# Side-chain changes in an antibody Fv against a HicB family antitoxin

The target is a HicB family antitoxin from a bacterial type II toxin-antitoxin system, possibly a single domain of it. The site spans one face of a helix, neighbouring strands and nearby loops.

Target sequence: MMGLFFTIETEEEADGRWIAEVMEIPGALVYGSTSEDAVAKVQALALRVVAERLECGEESPELISVSFKAA

Starting Fv: VH: EVQLVQSGAEVKKPGESLKISCKGSGYNFITSNIGWVRQMPGKGLEWMGIIFINDSGPRYSPSFQGQVTISADKSITTAYLQWSSLKASDTAMYYCARMPLFSPLGAFDLWGQGTLVTVSS VL: DIVMTQTPLSSPVTLGQPASISCRSSQSLLYFQGKQSLSWLQQRPGQPPRLLIYEASYRFSGVPDRFSGSGAGTDFTLKISRVEAEDVGVYYCMQSVQYPITFGGGTKVEIK

Predicted complex (target, then binder):
């Protein structure tokens, strides 16, 4: 059973925007108006990355789950 | 063919505006970010900033914050670098480069051919 | 900001002999899960940079095996086991562990 586990870190910027980043994928970083908004967007980005990895053969075709946790 | 193609060389005068482009093709634009790198004549590489293609906007080097605007248009897979008022000291080669969200992580694995910007009176 | 210091500034090398380039960072480049966020780039005369090494030691696709990277933390090395004519150019290290992304000052490799 193959699973991917992603760790999300969030931070509020000085201008009031929130950053969410997937630590396992440097550069998978999203701004949102709230922390929840930023988290939802970065999760969506991570899933698109996993989909591309599967299609190009960088990820195991036996992948069954993708999980997210807060840092 | 996976490539970044930049707009052509520019000859400008101080005070003029300029927007140069970097078009990505042959790959999924939204699973990568685009950085901009300046190389002044005879000098090394300077990171100017990066645009997070996923609608998150740009992040700038402190040295370039407020000096340029970095943007992207996902619908035509193009990133931009823009000046509102050029200075002679902006004369340089400007590269765009891809930082993928896949292997090789944390690296610029694809580079544009460069855009030479010459600013002189 | 993480300062990247390369030595030497210039490395004239006899054709077929090894070259070694050092990169030292002002802070650890260790990133998440033990990865070293250090890249090596090559810029041949008149060309854009190209990626040689990522994560300190992994050769990018199409890069000859005479290029190797090593190091961890703050000390990194790029080696060319046998310098060929096409290896002339400027080599840069780059860190991407934190923003702003920063480059070393460059090392010029040339045939003497």
């Amino acid at each position: 059973m193959m699973g991917l586990f992603f760790t999300i870190e969030t931070e509020e910027e000085a201008d009031g925007r929130w950053i969410a980043e997937v630590m396992e994928i440097p550069g998978a970083l999203v701004y949102g108006s709230t922390s929840e908004d930023a988290v939802a967007k970065v999760q969506a980005l991570a899933l698109r990355v996993v989909a591309e990895r599967l299609e190009c053969g960088e990820e195991s075709p036996e992948l069954i789950s993708v999980s997210f946790k807060a840092a | 063919e996976v490539q970044l193609v930049q707009s052509g060389a520019e000859v400008k005068k101080p005070g003029e505006s300029l927007k140069i482009s970097c078009k990505g093709s042959g790959y999924n634009f939204i699973t990568s970010n685009i950085g901009w790198v300046r190389q002044m004549p005879g000098k090394g590489l300077e990171w100017m900033g990066i645009i997070f293609i996923n609608d998150s906007g740009p992040r700038y080097s402190p040295s370039f914050q407020g000096q340029v605007t970095i943007s992207a248009d996902k619908s035509i897979t193009t990133a931009y670098l823009q000046w509102s008022s050029l200075k002679a000291s902006d004369t340089a080669m400007y590269y765009c480069a891809r930082m993928p969200l896949f292997s090789p992580l944390g690296a610029f694995d694809l580079w544009g051919q460069g855009t030479l910007v010459t600013v002189s009176s | 900001d993480i300062v990247m210091t390369q030595t030497p500034l210039s490395s004239p090398v006899t054709l077929g002999q090894p070259a070694s380039i050092s990169c030292r960072s002002s802070q650890s480049l260790l990133y998440f899960q033990g990865k070293q966020s250090l890249s090596w780039l090559q810029q041949r005369p008149g060309q854009p940079p190209r990626l040689l090494i990522y994560e300190a030691s992994y050769r990018f696709s199409g890069v000859p095996d005479r290029f190797s990277g090593s190091g961890a933390g703050t000390d990194f090395t790029l080696k060319i086991s046998r310098v060929e004519a096409e290896d002339v150019g400027v080599y840069y290290c780059m860190q991407s562990v934190q923003y702003p992304i920063t480059f070393g000052g460059g090392t010029k490799v040339e045939i003497k």

Binder residues carry H: (heavy chain) or L: (light chain), and target residues have no prefix. Numbering is sequential along each chain and follows no antibody scheme. Every structure and outcome here is a computational prediction, not a laboratory measurement. Each design is made from and compared with the baseline, the best design so far.

## 1. H:I30L + H:R59K

With H:I30L + H:R59K, predicted affinity is essentially unchanged, and the starting Fv remains the baseline. In CDR-H1, H:I30 grazes L45 and R48, whereas leucine grazes only L45. In CDR-H2, a marginal contact from H:59 shifts from L29 to Y31. H:N28 also stops packing against E52. Both changes conserve side-chain character at lightly engaged positions, which may explain the tolerance.

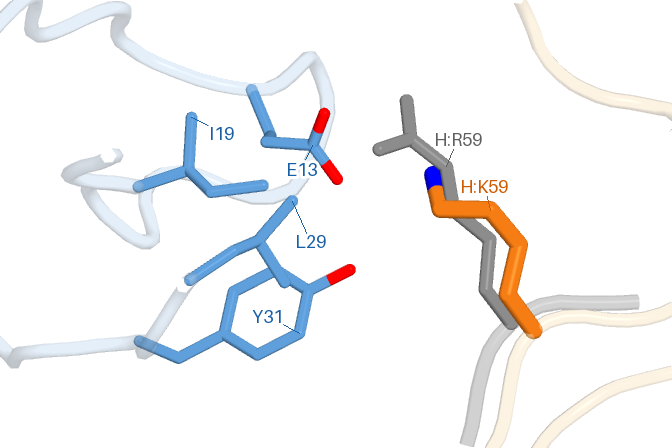
H:R59K beside E13, I19, L29 and Y31, with the old side chain gray, the new one orange and target residues blue. Each close-up shows one of several predicted models, with close polar atoms joined by dashes; a bond that most other predictions lack is treated as absent in the text.

## 2. H:N54F

H:N54F ranks higher and becomes the baseline. The CDR-H2 asparagine hydrogen-bonds to the L29 backbone and rests against L45. Phenylalanine gives up that bond but lies against V30 and the helix residues K41, A44, L45 and R48. Lysine and arginine have long aliphatic stems, so this patch offers considerable nonpolar surface. Covering it probably outweighs the lost bond, along with another lost between L:Y31 and E21.

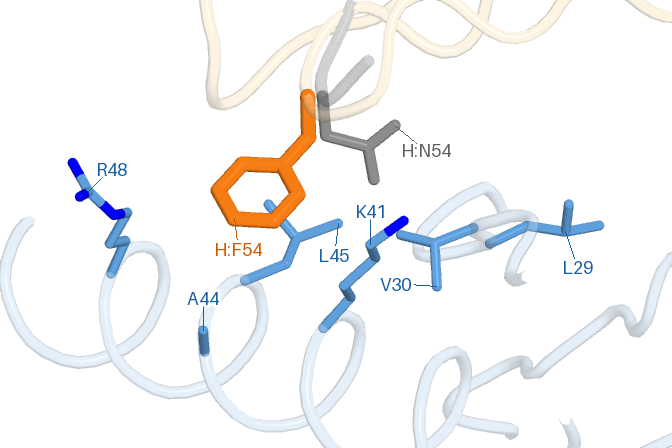
H:N54F with target residues L29, V30, K41, A44, L45 and R48.

## 3. H:L105I

Computed binding goes down with H:L105I, so leucine stays. Either side chain at this CDR-H3 position packs against P26 in a target loop, and the contacts do not explain the difference. Isoleucine branches closer to the backbone and may fit the local conformation less well.

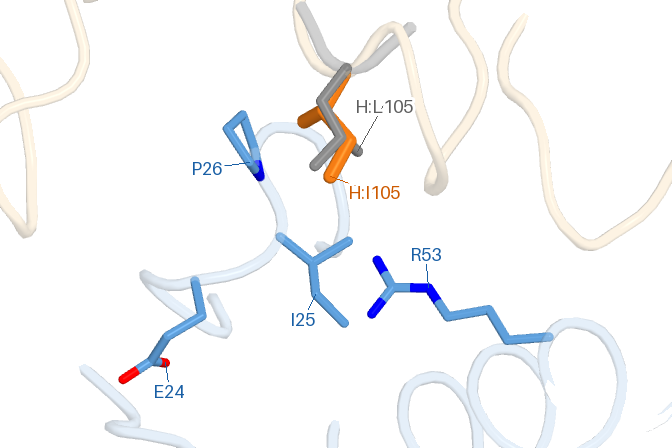
H:L105I with target residues E24, I25, P26 and R53.

## 4. H:G57L

H:G57L ranks about level with the baseline and is not carried forward. The CDR-H2 glycine scarcely reaches target Y31, while leucine packs against it. The added contact may be offset by the loss of glycine's backbone freedom.

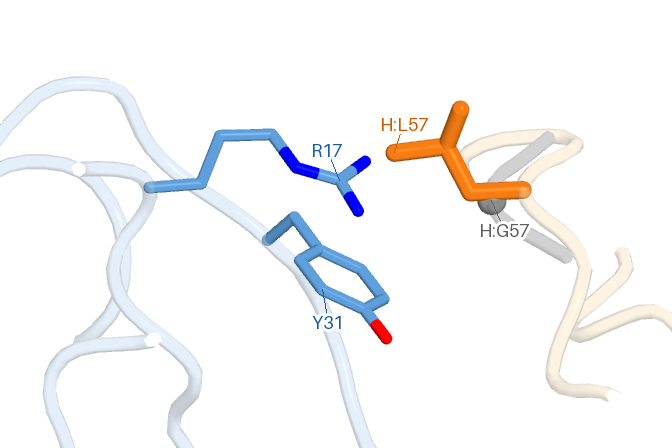
H:G57L with target residues R17 and Y31.

## 5. H:F54D

With H:F54D, predicted affinity falls sharply, and phenylalanine is retained. The variant cannot be placed reliably on the target, so its contacts are unknown. Aspartate removes the ring that covers V30, K41, A44, L45 and R48. Although K41 and R48 are positively charged, a short carboxylate is probably costly to bury here and cannot replace the nonpolar packing.

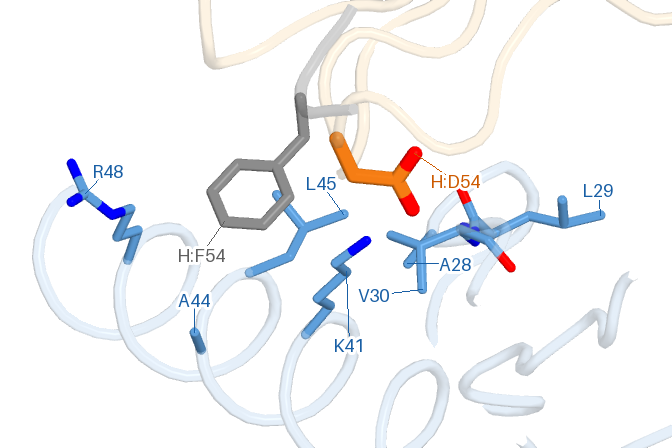
H:F54D laid onto the earlier design's pose, with target residues including V30, K41, A44, L45 and R48.

## 6. H:N33S + H:P58I

The design carrying H:N33S + H:P58I is expected to be a much weaker binder and is set aside. In the baseline, H:N33 in CDR-H1 hydrogen-bonds to the G27 backbone, and H:P58 in CDR-H2 only brushes Y31. No dependable binding geometry emerges for the variant. A lost hydrogen bond or an altered loop shape could be responsible, but this pair cannot separate them.

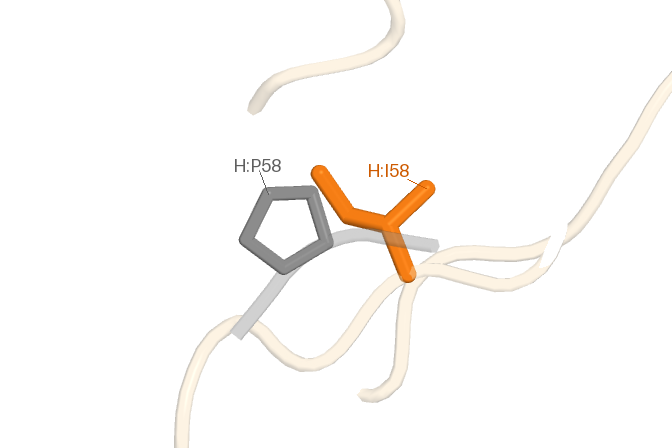
H:P58I, with no target residue close enough to be drawn.

## 7. H:D55S + H:P58T

Predicted affinity rises with H:D55S + H:P58T, and both CDR-H2 changes enter the baseline. Serine keeps the aspartate's packing against V30 but lacks its hydrogen bond to the Y31 backbone. Threonine lightly touches R17 as well as Y31. Elsewhere, H:R59 gains a salt bridge to E13, and the H:S103 backbone loses a hydrogen bond to E58. Replacing proline may let the loop settle differently, though neither change can be credited alone here.

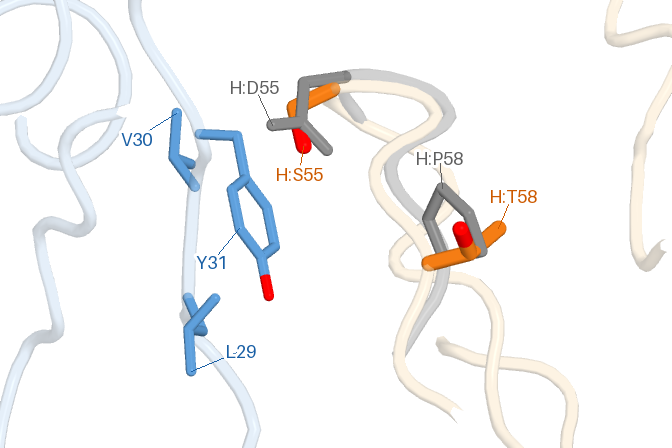
H:D55S + H:P58T with target residues L29, V30 and Y31.

## 8. H:I30L

H:I30L alone leaves computed binding about the same, and the baseline stands. Isoleucine now packs against R48, whereas leucine only skims L45 and R48. Meanwhile, H:S55 gains a hydrogen bond to the Y31 backbone. As in design 1, either aliphatic isomer appears acceptable beside the helix.

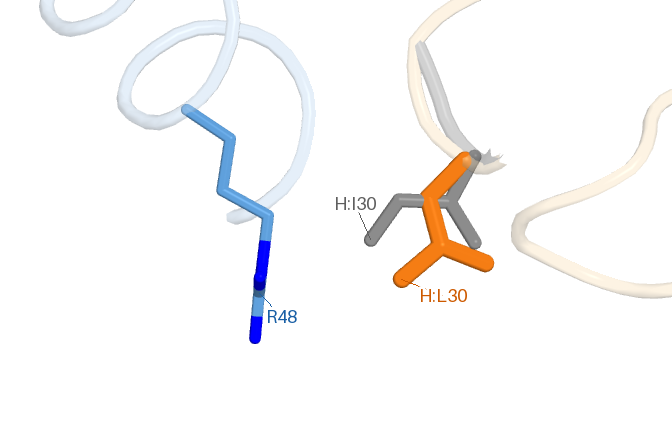
H:I30L with target residue R48.

## 9. H:S55F

H:S55F ranks far lower, so serine stays. The new ring keeps the V30 contact and reaches K41, and H:T31 gains packing against E52. However, the adjacent H:F54 loses both K41 and A44. The two rings probably compete for the same space, with the newcomer displacing a better-seated neighbour.

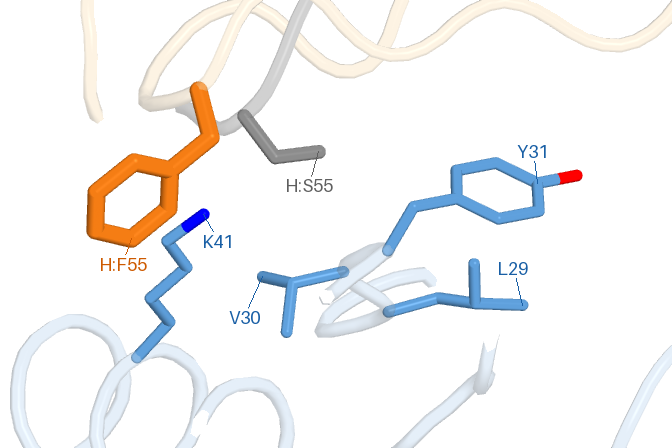
H:S55F with target residues L29, V30, Y31 and K41.

## 10. H:F102V

Computed binding goes up with H:F102V, which joins the baseline. In CDR-H3, phenylalanine packs only against R53. Valine contacts E52, R53 and E58, and its backbone hydrogen-bonds to R53. The smaller side chain plausibly lets the loop sit closer to this end of the helix. The gain comes despite loss of the salt bridge between H:R59 and E13.

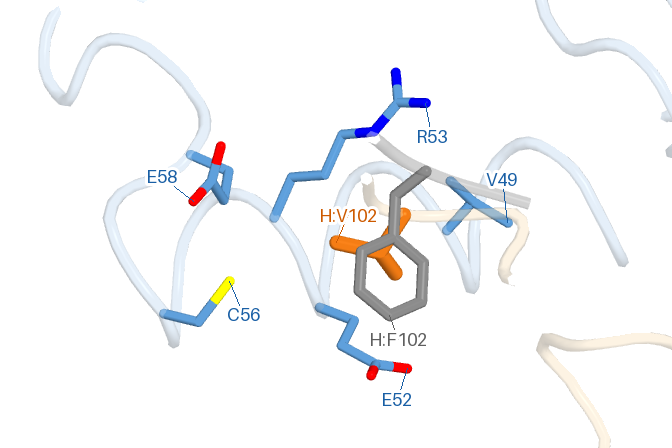
H:F102V with target residues V49, E52, R53, C56 and E58.

## 11. H:N33T + L:F32K

For H:N33T + L:F32K, predicted affinity is much lower, and neither change is kept. Threonine remains just within reach of G27 but loses the asparagine's hydrogen bond. In CDR-L1, L:F32 covers T7, M23 and E24, while lysine retains only M23. Both chains lose contacts, so either change could account for the drop.

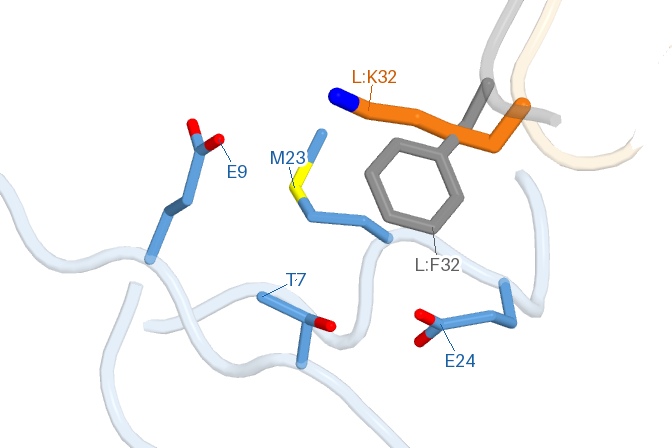
L:F32K with target residues T7, E9, M23 and E24.

## 12. H:S55D

Restoring aspartate with H:S55D leaves predicted affinity about where it is, and the baseline keeps serine. In this background, both residues pack against V30 and hydrogen-bond to the Y31 backbone. Their equivalence suggests that H:P58T matters more in design 7, although H:F102V has since altered the context.

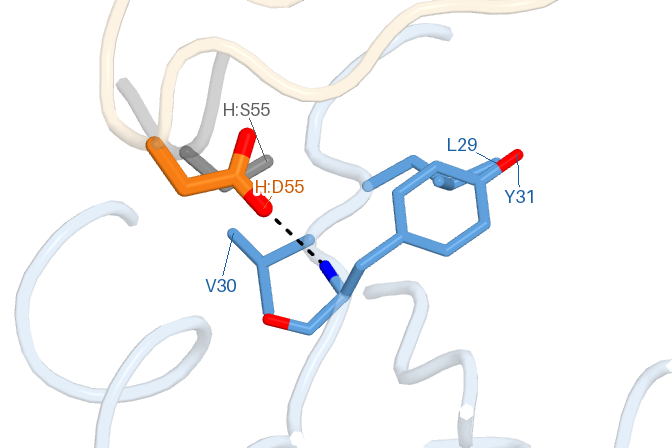
H:S55D with target residues L29, V30 and Y31.

## 13. H:F54L + H:R59Y

H:F54L + H:R59Y ranks far lower and is dropped. In the baseline, H:F54 lies against K41, A44, L45 and R48, while H:R59 sits at the fringe of E13, I19, L29 and Y31. The variant's placement is too uncertain to assign contacts. Leucine may cover too little of the helix, or tyrosine may fit poorly beside the strands.

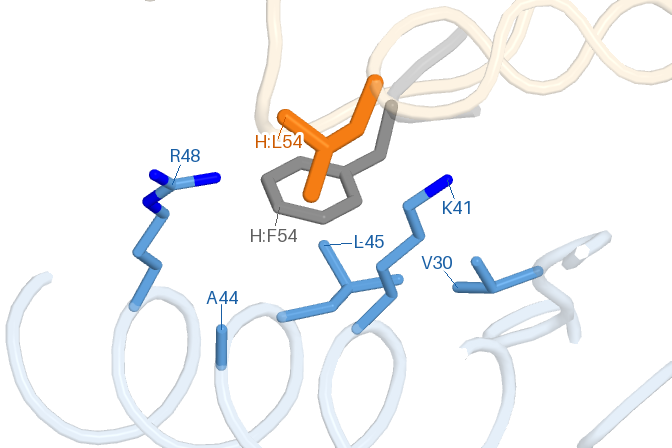
H:F54L with target residues V30, K41, A44, L45 and R48.

## 14. H:F52L + L:F32Y

With H:F52L + L:F32Y, the Fv is expected to be a weaker binder, so the baseline holds. In CDR-H2, H:F52 rests on G27 and L29, but leucine reaches only L29. L:Y32 keeps the phenylalanine's contacts with T7, M23 and E24 and adds a hydrogen bond to E9, while L:Q33 gains packing against E24. Losing a flat ring over G27 is a plausible cause, though neither change is tested alone.

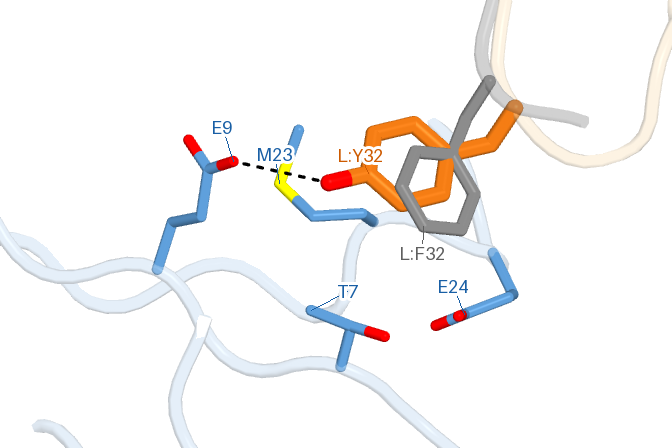
L:F32Y with target residues T7, E9, M23 and E24.

## 15. H:N33S

With H:N33S alone, predicted affinity falls steeply, and asparagine is retained. Serine loses the hydrogen bond to the G27 backbone and makes no persistent target contact, and H:T31 no longer packs against R48. Serine is probably too short to stand in for the amide. This change could suffice to explain design 6, and threonine's similarly short reach may contribute to design 11.

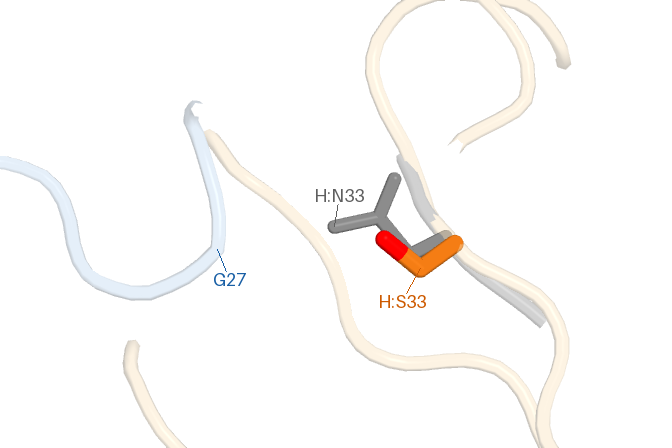
H:N33S with target residue G27.

## Final design and interface preferences

Design 10 is the best overall. It carries H:N54F + H:D55S + H:P58T + H:F102V and ranks far higher than the starting Fv, with a confidently predicted interface.

Final Fv: VH: EVQLVQSGAEVKKPGESLKISCKGSGYNFITSNIGWVRQMPGKGLEWMGIIFIFSSGTRYSPSFQGQVTISADKSITTAYLQWSSLKASDTAMYYCARMPLVSPLGAFDLWGQGTLVTVSS VL: DIVMTQTPLSSPVTLGQPASISCRSSQSLLYFQGKQSLSWLQQRPGQPPRLLIYEASYRFSGVPDRFSGSGAGTDFTLKISRVEAEDVGVYYCMQSVQYPITFGGGTKVEIK

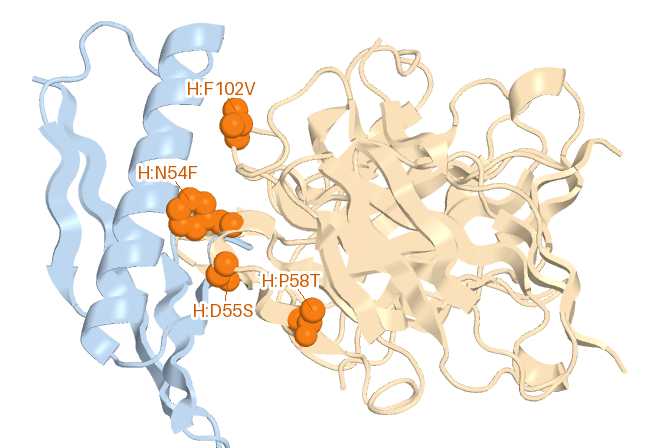
The whole final complex, with the target pale blue, the binder pale orange and side chains that differ from the start as orange spheres.

The predictions favor phenylalanine at H:54 against the helix patch of K41, A44, L45 and R48, and asparagine at H:33 to reach the G27 backbone. In CDR-H3, they prefer compact valine to phenylalanine at H:102, beside E52, R53 and E58, and leucine to isoleucine at H:105, over P26. A small polar residue suits H:55. Paired changes give less direct support to threonine at H:58, whose backbone hydrogen-bonds to Y31 in the final model, and to aromatic rings at H:52 and L:32.

Several positions that are never varied also carry the modelled interface. H:L101 fills a nonpolar patch formed by I25, G27, A28, L45 and V49. The polar H:N28 and H:T31 hydrogen-bond to E52, as H:S103 does to E58, and L:Y31 bonds to E21 while lying against M23 and P26.

Leucine at H:30 or H:57 brings no predicted benefit. Above all, the predictions argue against aspartate at H:54, a second bulky ring at H:55 and a shortened side chain at H:33.